# Mutating a Minibinder Against a DUF3168 Protein

The starting design is a 66-residue minibinder that rests one helix and the loop before it against a mostly helical surface of its target, a DUF3168 domain-containing protein from Alphaproteobacteria. None of these binders has been made or assayed, so every structure and outcome is a prediction.

Target sequence: MGKIERWIRQKLGSAVAAGSGEWAASPPSNFGQPIYKFADGSMTLTLSELGFSYDGPTPGIERRYDEVEALELAPLENIMRLRGDLNAPITIGVIIRGASVPVEMRWPLRVYSNVATVLDRIVRELA

Starting design: MKKVKFILYVIDRKTGKKGVRTVIIDLSDFTNIAESEYPELIEILANAISLSMRRKGYDVEIEVEV

Backbone model:
Amino acid sequence: MGKIERWIRQKLGSAVAAGSGEWAASPPSNFGQPIYKFADGSMTLTLSELGFSYDGPTPGIERRYDEVEALELAPLENIMRLRGDLNAPITIGVIIRGASVPVEMRWPLRVYSNVATVLDRIVRELA
Amino acid sequence: MKKVKFILYVIDRKTGKKGVRTVIIDLSDFTNIAESEYPELIEILANAISLSMRRKGYDVEIEVEV
Repeated sequence: MGKIERWIRQKLGSAVAAGSGEWAASPPSNFGQPIYKFADGSMTLTLSELGFSYDGPTPGIERRYDEVEALELAPLENIMRLRGDLNAPITIGVIIRGASVPVEMRWPLRVYSNVATVLDRIVRELA
Repeated sequence: MKKVKFILYVIDRKTGKKGVRTVIIDLSDFTNIAESEYPELIEILANAISLSMRRKGYDVEIEVEV
């Protein structure tokens, strides 16, 4: 098991146990083996060995982790203002190497904190 | 069981200096969540605090005290 898969499984274990996403069973893709998937009626997020994909109300994203320069994460104050609304959407910015405009994803709070944490780690460790 | 203490063991990444900080959050302020979901909320808050500290240049380890 590679280190990225280990980080994803360690961080998202409690979320999957609580029903927020599932371990992926899809065949390998250009990003290797899919590991974690979350879908609701408005968006799908997949974390794979080498990259991630997002398809939601904003334009879709398919990127290798090594193409990401940084994430723009929600300030703590914004999380506190939600008062525990686990379905509230949180916007995440993705700064792509060489791109002039960040790309945005929107995830419900229930998914946001654990996925943002592991993505932030992956992006930092590959930098 | 309304207040949760987050004890932050921080290391300044630039200097290596260690410190301890405490964040107390009153869960009664979270009116949009059931008490059965408090463990999930606590994890969400710990992650959010940790990300905030990392943006400020700290490595952080959090101990939760309920």

The binder's loop, from Phe30 to Ile33, follows the target from Met80 to Leu86. Along the binder's helix, Ile44, Ala48, Ile49 and Leu51 meet the target's Leu109, Ile79, Leu76 and Leu73, respectively. Beside this hydrophobic patch, the binder's Glu37 and Glu40 form salt bridges with target Arg110, while its Glu43 and Asn47 supply hydrogen bonds.

Each round mutates the parent sequence, meaning the best binder so far, and is judged against it. Because mutations come in groups, an outcome belongs to the whole group.

## Round 1: Asn32Ile, Glu40Lys, Leu41Thr

Asn32 hydrogen-bonds to the target backbone at Leu82 and Arg83, Glu40 pairs with target Arg110, and Leu41 grazes target Gly84. The variant is expected to be a weaker binder and is dropped.

Thr41 reaches target Leu86, but Ile32 loses hold of the target and Lys40 leaves Arg110. Losing the loop's hydrogen bonds and putting a positive charge near an arginine may both contribute.

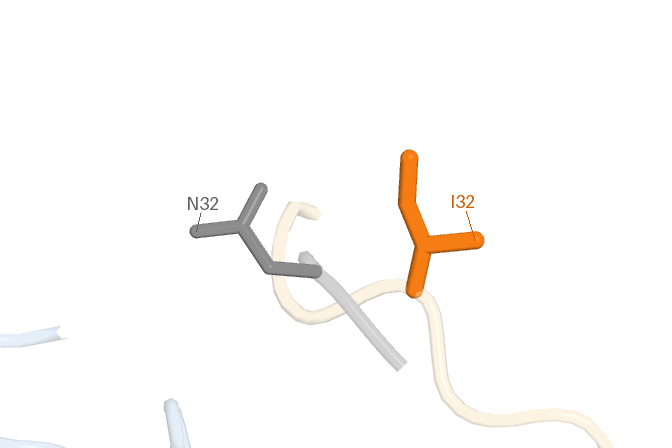
Asn32Ile, with the old binder laid onto the new pose, has the old side chain in gray and the new in orange; target residues, blue in close-ups, are too distant to draw here. Dashes in these pictures mark polar contacts in a single prediction; the discussion ignores those that don't recur across predictions.

## Round 2: Ser52Glu, Ile62Val

Ser52 only brushes target Leu76, and Ile62, on the third strand, makes no lasting contact. The variant is more likely to bind, by the model, and becomes the parent sequence.

Glu52 lies against target Leu76 and hydrogen-bonds to its backbone, while Val62 stays out of the interface. The longer reach of glutamate is the likeliest explanation, although it is not tested alone.

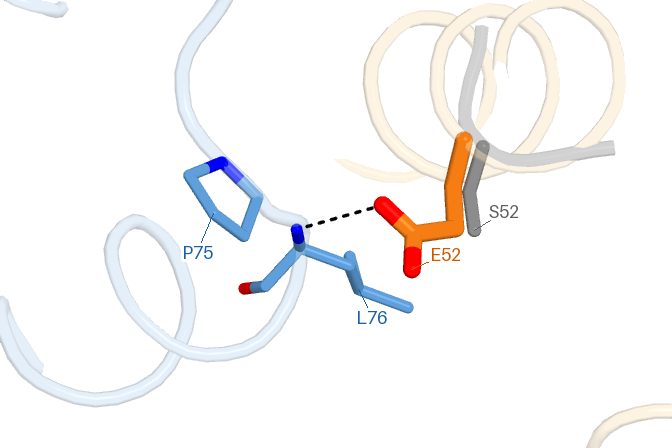
Ser52Glu is shown beside target Pro75 and Leu76.

## Round 3: Glu40Ala, Glu52Lys

Both glutamates sit on the helix, Glu40 against target Arg110 and Glu52 at the backbone of target Leu76. Replacing them is predicted to be strongly deleterious, and the parent sequence stays.

The variant cannot be placed reliably on the target. Alanine cannot form a salt bridge and a lysine side chain cannot accept a hydrogen bond, so two attachments may fail together.

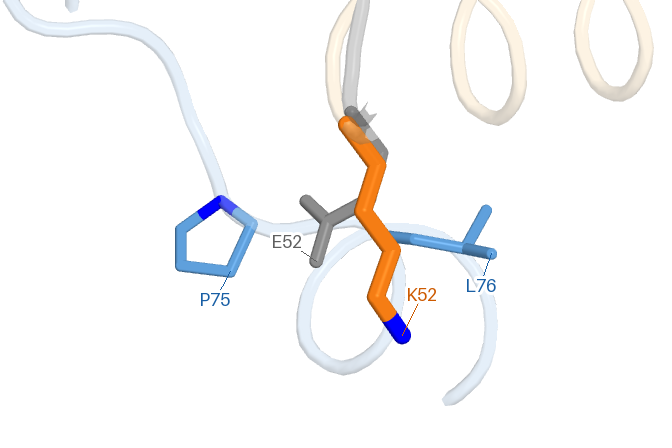
Glu52Lys, laid onto the earlier pose, appears with target Pro75 and Leu76.

## Round 4: Glu37Pro, Asn47Asp

In the loop, Glu37 pairs with target Arg110. In the helix, Asn47 hydrogen-bonds to target Lys11, Ser113 and Asn114. The variant is far inferior by the score and is set aside.

Pro37 makes no stable contact, and binder Ile33 comes off target Gly84 and Leu86. Asp47 gains a salt bridge to target Lys11 but loses the bonds to Ser113 and Asn114. An amide both donates and accepts hydrogen bonds, which may suit this site better than a carboxylate that only accepts.

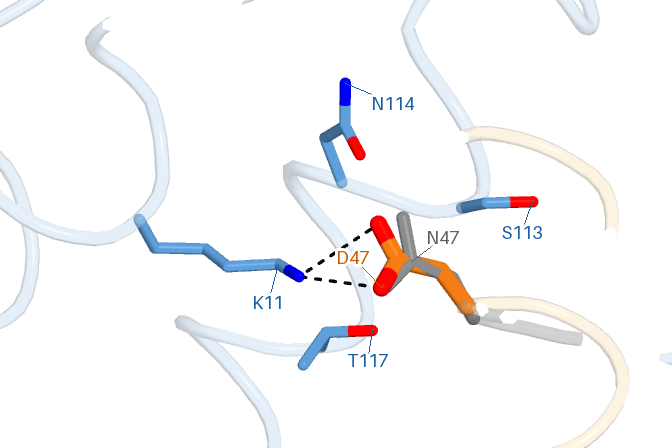
Asn47Asp is drawn among target Lys11, Ser113, Asn114 and Thr117.

## Round 5: Ile25Lys, Ile44Tyr

Ile25, on the second strand, touches target Met80, and Ile44 sits against target Leu109 and Ser113. By the model, this variant is much less likely to bind, so it is not kept.

Lys25 still meets Met80, while Tyr44 contacts target Leu86 and Leu109. Binder Glu37 loses its salt bridge, and binder Asn47 its bond to Ser113. The bulky ring may shift the helix, and a charge beside methionine may add to the cost.

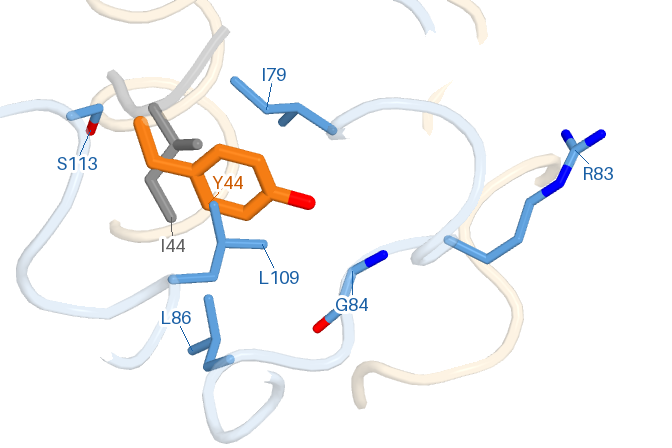
Ile44Tyr is shown with target residues including Ile79, Leu86, Leu109 and Ser113.

## Round 6: Phe30Trp, Asn47Lys, Ala48Met

Phe30 lies on target Met80 and Arg83, Asn47 bonds to target Lys11, Ser113 and Asn114, and Ala48 touches target Ile79. The combination is predicted to be neutral, and the parent sequence is retained.

Trp30 spans target Met80 and Leu109, Lys47 keeps a bond to Asn114, and Met48 reaches target Leu76, Ile79 and Tyr112. The added hydrophobic contact may offset hydrogen bonds lost at position 47 and rearranged in the binder's loop.

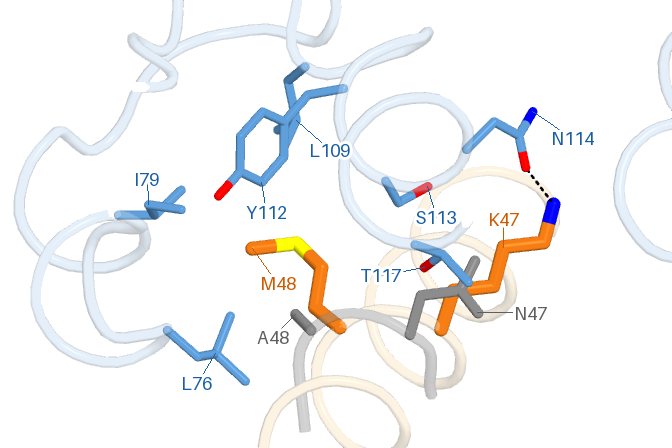
Asn47Lys and Ala48Met appear with target residues including Leu76, Ile79, Tyr112 and Asn114.

## Round 7: Asp29Asn, Glu37Lys, Ile49Met

Asp29 bonds through its backbone to target Arg83, Glu37 pairs with target Arg110, and Ile49 covers target Leu76. The variant is about level by the score and is not carried forward.

Asn29 and Met49 preserve the old contacts. Lys37 only skims target Leu86, and binder Glu40 also loses its salt bridge. The charge pairs with Arg110 therefore seem dispensable, at least in this combination.

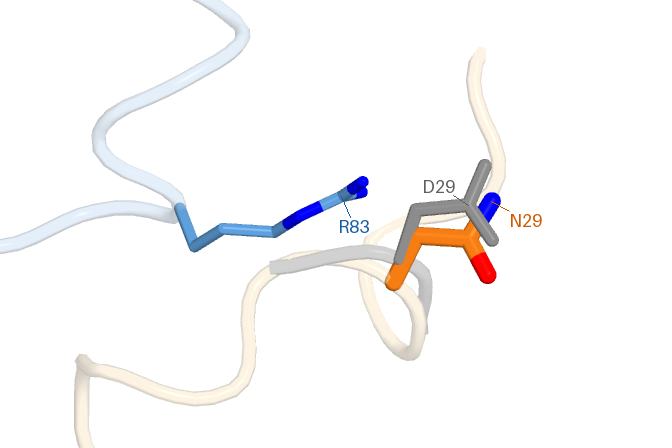
Asp29Asn is shown next to target Arg83.

## Round 8: Phe30Leu, Leu51Gln, Glu52Tyr

Phe30 rests on target Met80 and Arg83, Leu51 on target Leu73, Ala116 and Asp120, and Glu52 on target Leu76. The result is expected to be a much weaker binder and is discarded.

No dependable bound structure emerges, so contacts cannot explain the loss. Plausible causes include a smaller loop side chain, a polar group in a hydrophobic site and the missing carboxylate.

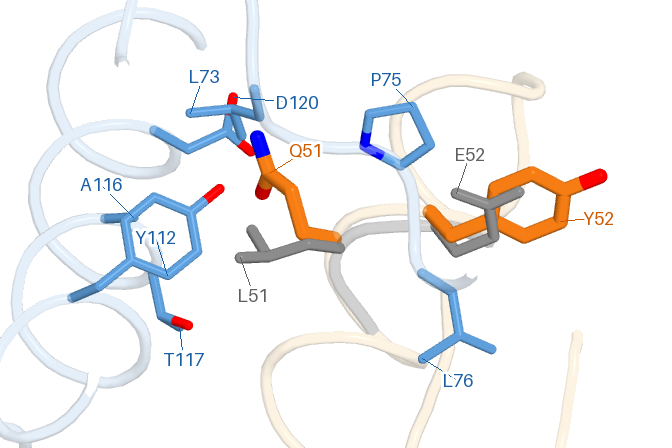
Leu51Gln and Glu52Tyr, laid onto the earlier pose, appear with target residues including Leu73, Leu76, Ala116 and Asp120.

## Round 9: Glu40Ala, Arg55Ile

Glu40 lies along target Arg110 and pairs with it, while Arg55 has only a glancing contact with target Arg124 in the parent sequence. These mutations are predicted to be highly deleterious, and neither is kept.

Ile55 finds target Leu73 and Pro75, but Ala40 disengages, binder Glu37 loses its salt bridge and binder Ala48 leaves target Ile79. New contact at one end of the helix apparently cannot repay losses along the rest.

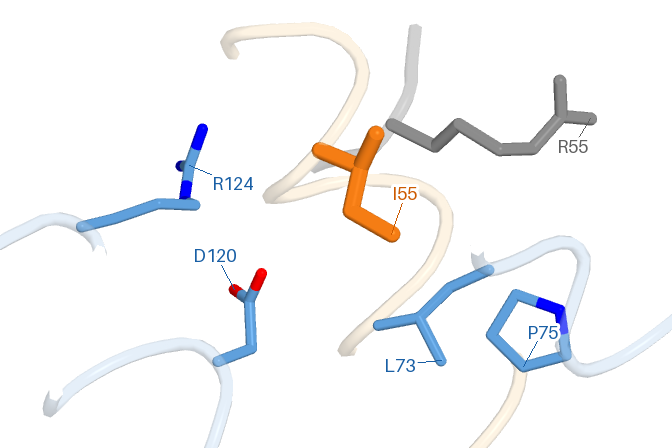
Arg55Ile is drawn with target Leu73, Pro75, Asp120 and Arg124.

## Round 10: Glu40Trp, Glu43His, Leu51Ile

Glu40 pairs with target Arg110, Glu43 bonds to target Ser14 and Asn114, and Leu51 meets target Leu73, Ala116 and Asp120. The variant is far less likely to bind, by the model, and the parent sequence stands.

Trp40 leans on target Leu86 and Arg110, His43 keeps only the Asn114 bond, and Ile51 touches target Leu73, Tyr112 and Thr117. Binder Asn47 loses its bond to target Lys11, suggesting that the new shapes seat the helix differently.

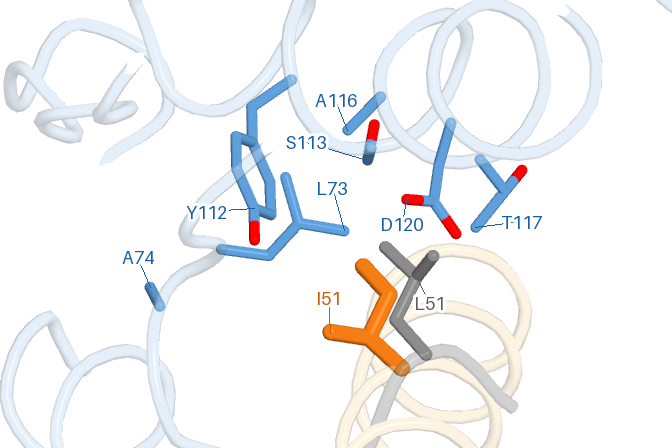
Leu51Ile is shown among target residues including Leu73, Tyr112, Ala116, Thr117 and Asp120.

## Round 11: Glu43Leu, Leu51Glu

Here polar Glu43, bonded to target Ser14 and Asn114, trades identities with Leu51, which faces target Leu73, Ala116 and Asp120. The swap is greatly inferior by the score and is rejected.

Leu43 finds no regular partner, and binder Asn47 loses its bonds to target Lys11 and Ser113. Glu51 still touches Leu73 but brings its negative charge close to Asp120. Each side chain probably mismatches its new surroundings.

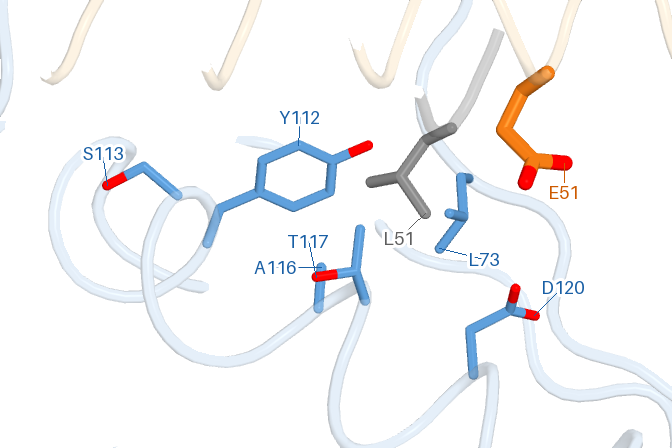
Leu51Glu appears with target residues including Leu73, Ala116 and Asp120.

## Round 12: Thr31Glu, Asn47Tyr

Thr31 makes a backbone-to-backbone hydrogen bond with target Arg83, and Asn47 links target Lys11, Ser113 and Asn114. A far weaker binder is expected, so the parent sequence is unchanged.

The binding position becomes uncertain, leaving no contacts to interpret. A rigid aromatic ring may not fit at position 47, where flexible lysine is tolerated in round 6.

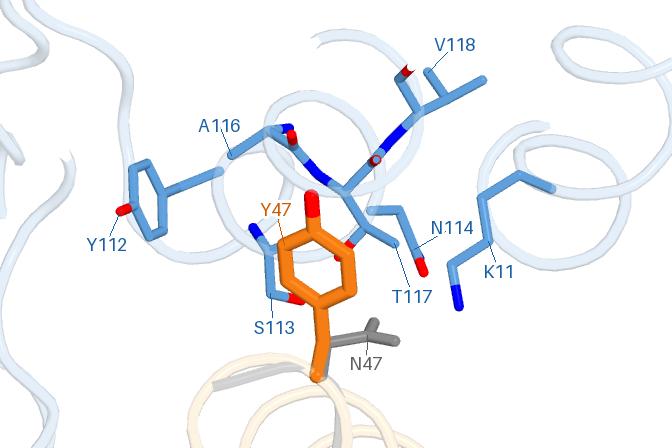
Asn47Tyr, laid onto the earlier pose, is drawn with target residues including Lys11, Ser113 and Asn114.

## Round 13: Glu43Asn, Asn47His, Arg54Trp

Glu43 and Asn47 bond to the polar patch around target Asn114, while Arg54 lightly touches target Thr117, Asp120 and Arg124. The set is predicted to be strongly deleterious and is left behind.

Trp54 settles against target Arg121, Arg124 and Glu125. However, the shorter Asn43 loses contact, and His47 holds only target Ser113. The thinned polar network probably outweighs the new surface covered.

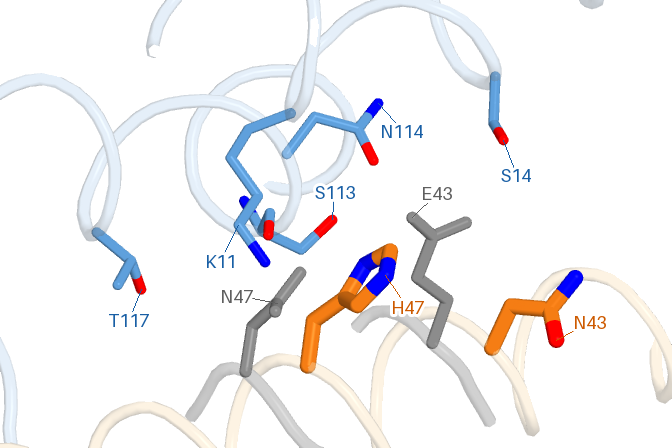
Asn47His and Glu43Asn are shown with target Lys11, Ser14, Ser113, Asn114 and Thr117.

## Round 14: Phe30Val, Leu51Lys

Phe30 covers target Met80 and Arg83, and Leu51 nestles among target Leu73, Ala116 and Asp120. By the model, the variant is much less likely to bind, and it is dropped.

Its placement is too uncertain to give contacts. Lysine could in principle pair with Asp120, but reducing hydrophobic contact in both loop and helix may cost more.

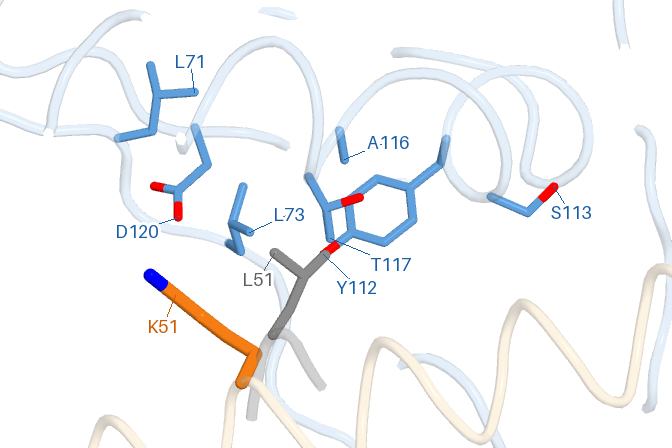
Leu51Lys, laid onto the earlier pose, appears with target residues including Leu73, Ala116 and Asp120.

## Round 15: Phe30Leu, Glu43Ser

The Phe30 ring contacts target Met80 and Arg83, and Glu43 reaches target Ser14 and Asn114. The variant is far inferior by the score and is not adopted.

Leu30 retains only Met80, Ser43 loses its partners, and the binder's Thr31 and Asn32 lose hydrogen bonds to the target backbone. A large aromatic group may help hold this loop against the target, consistent with the tolerance of tryptophan.

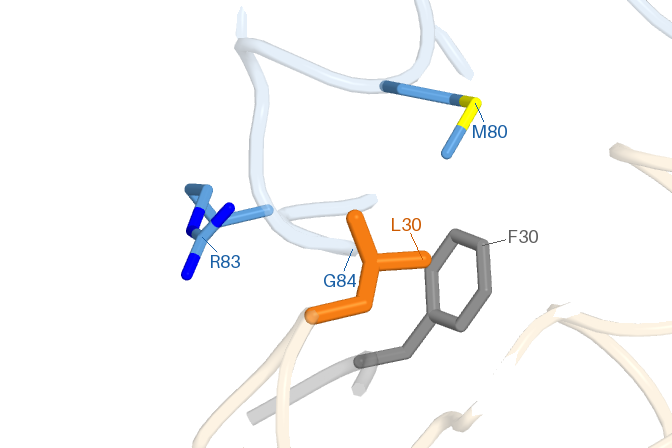
Phe30Leu is drawn beside target Met80, Arg83 and Gly84.

## Round 16: Arg13Lys, Pro39Gly, Arg54Lys

Arg13, in a loop, sits near the like charge of target Arg124. In the helix, Pro39 has no lasting contact, and Arg54 grazes target Thr117, Asp120 and Arg124. The set is predicted to be beneficial and gives the new parent sequence.

Lys13 and Gly39 have no persistent target contacts, and Lys54 only brushes Asp120 and Arg124. Reduced repulsion from Arg124 may help, but the contacts explain this gain poorly: binder Asn47 loses its bond to target Asn114, and binder Asp59 approaches the like charge of target Glu125.

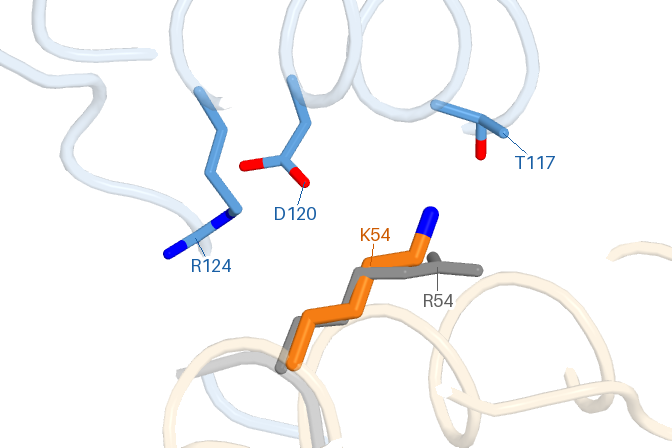
Arg54Lys is shown with target Thr117, Asp120 and Arg124.

## Round 17: Asp29Leu, Asn47Asp

Asp29 bonds through its backbone to target Arg83, and Asn47 now bonds to target Lys11 and Ser113. The variant is expected to be a much weaker binder, and the parent sequence is kept.

Leu29 preserves the backbone bond. Asp47 again exchanges hydrogen bonds for a salt bridge to Lys11, and binder Ile44 leaves Ser113. The resemblance to round 4 points toward aspartate, though neither round isolates it.

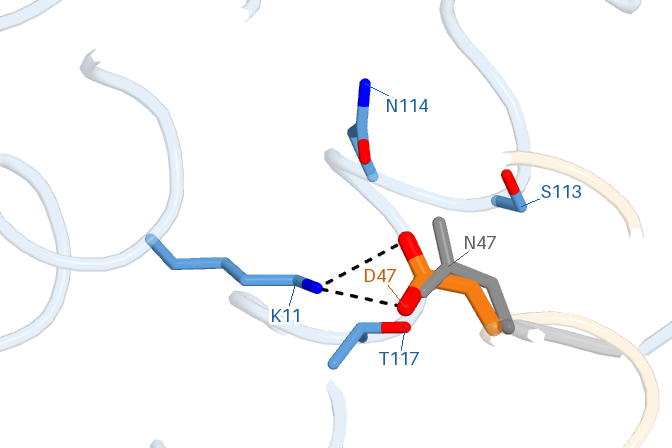
Asn47Asp appears with target Lys11, Ser113, Asn114 and Thr117.

## The resulting design

The best design carries Ser52Glu and Ile62Val from round 2, with Arg13Lys, Pro39Gly and Arg54Lys from round 16. It is expected to be a much stronger binder than the start, and its interface is modelled with confidence.

Final sequence: MKKVKFILYVIDKKTGKKGVRTVIIDLSDFTNIAESEYGELIEILANAISLEMKRKGYDVEVEVEV

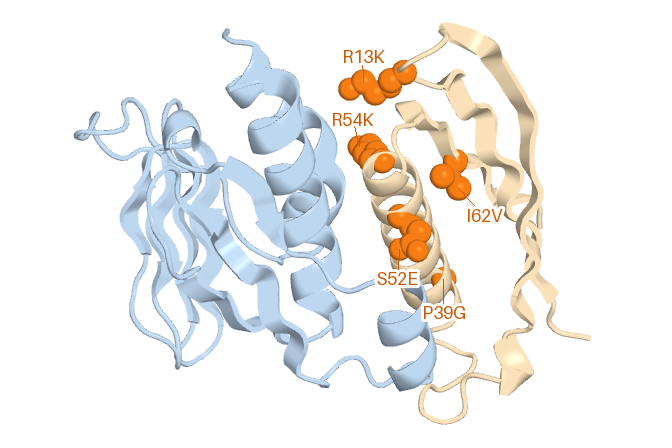
The whole final complex shows the target in pale blue and the binder in pale orange, with side chains that differ from the start as orange spheres.

## What this target wants from a binder

The predictions favor a helix with aliphatic side chains at binder positions 44, 49 and 51, facing target Leu109, Leu76 and Leu73. Leucine is preferred at 51, where every replacement, even isoleucine, belongs to a far inferior variant. In the binder's loop, they favor a large aromatic residue at 30 against target Met80, with Asn32 bonding to the target backbone.

The favored polar residues on the binder are Glu43 near target Ser14, Asn47 by target Lys11 and Ser113, and Glu52 at the backbone of target Leu76. Glu40 is also best kept against target Arg110, although its salt bridge can be lost without an evident penalty. Lysines at 13 and 54, with glycine at 39, are favored as a group.

The predictions argue against aspartate or a ring at binder position 47, a polar or charged residue at 51, a smaller side chain at 30 and, more tentatively, tyrosine at 44. All of these preferences are inferred from grouped mutations. Together they suggest that new contacts at the edge of the interface do not make up for disturbing its center.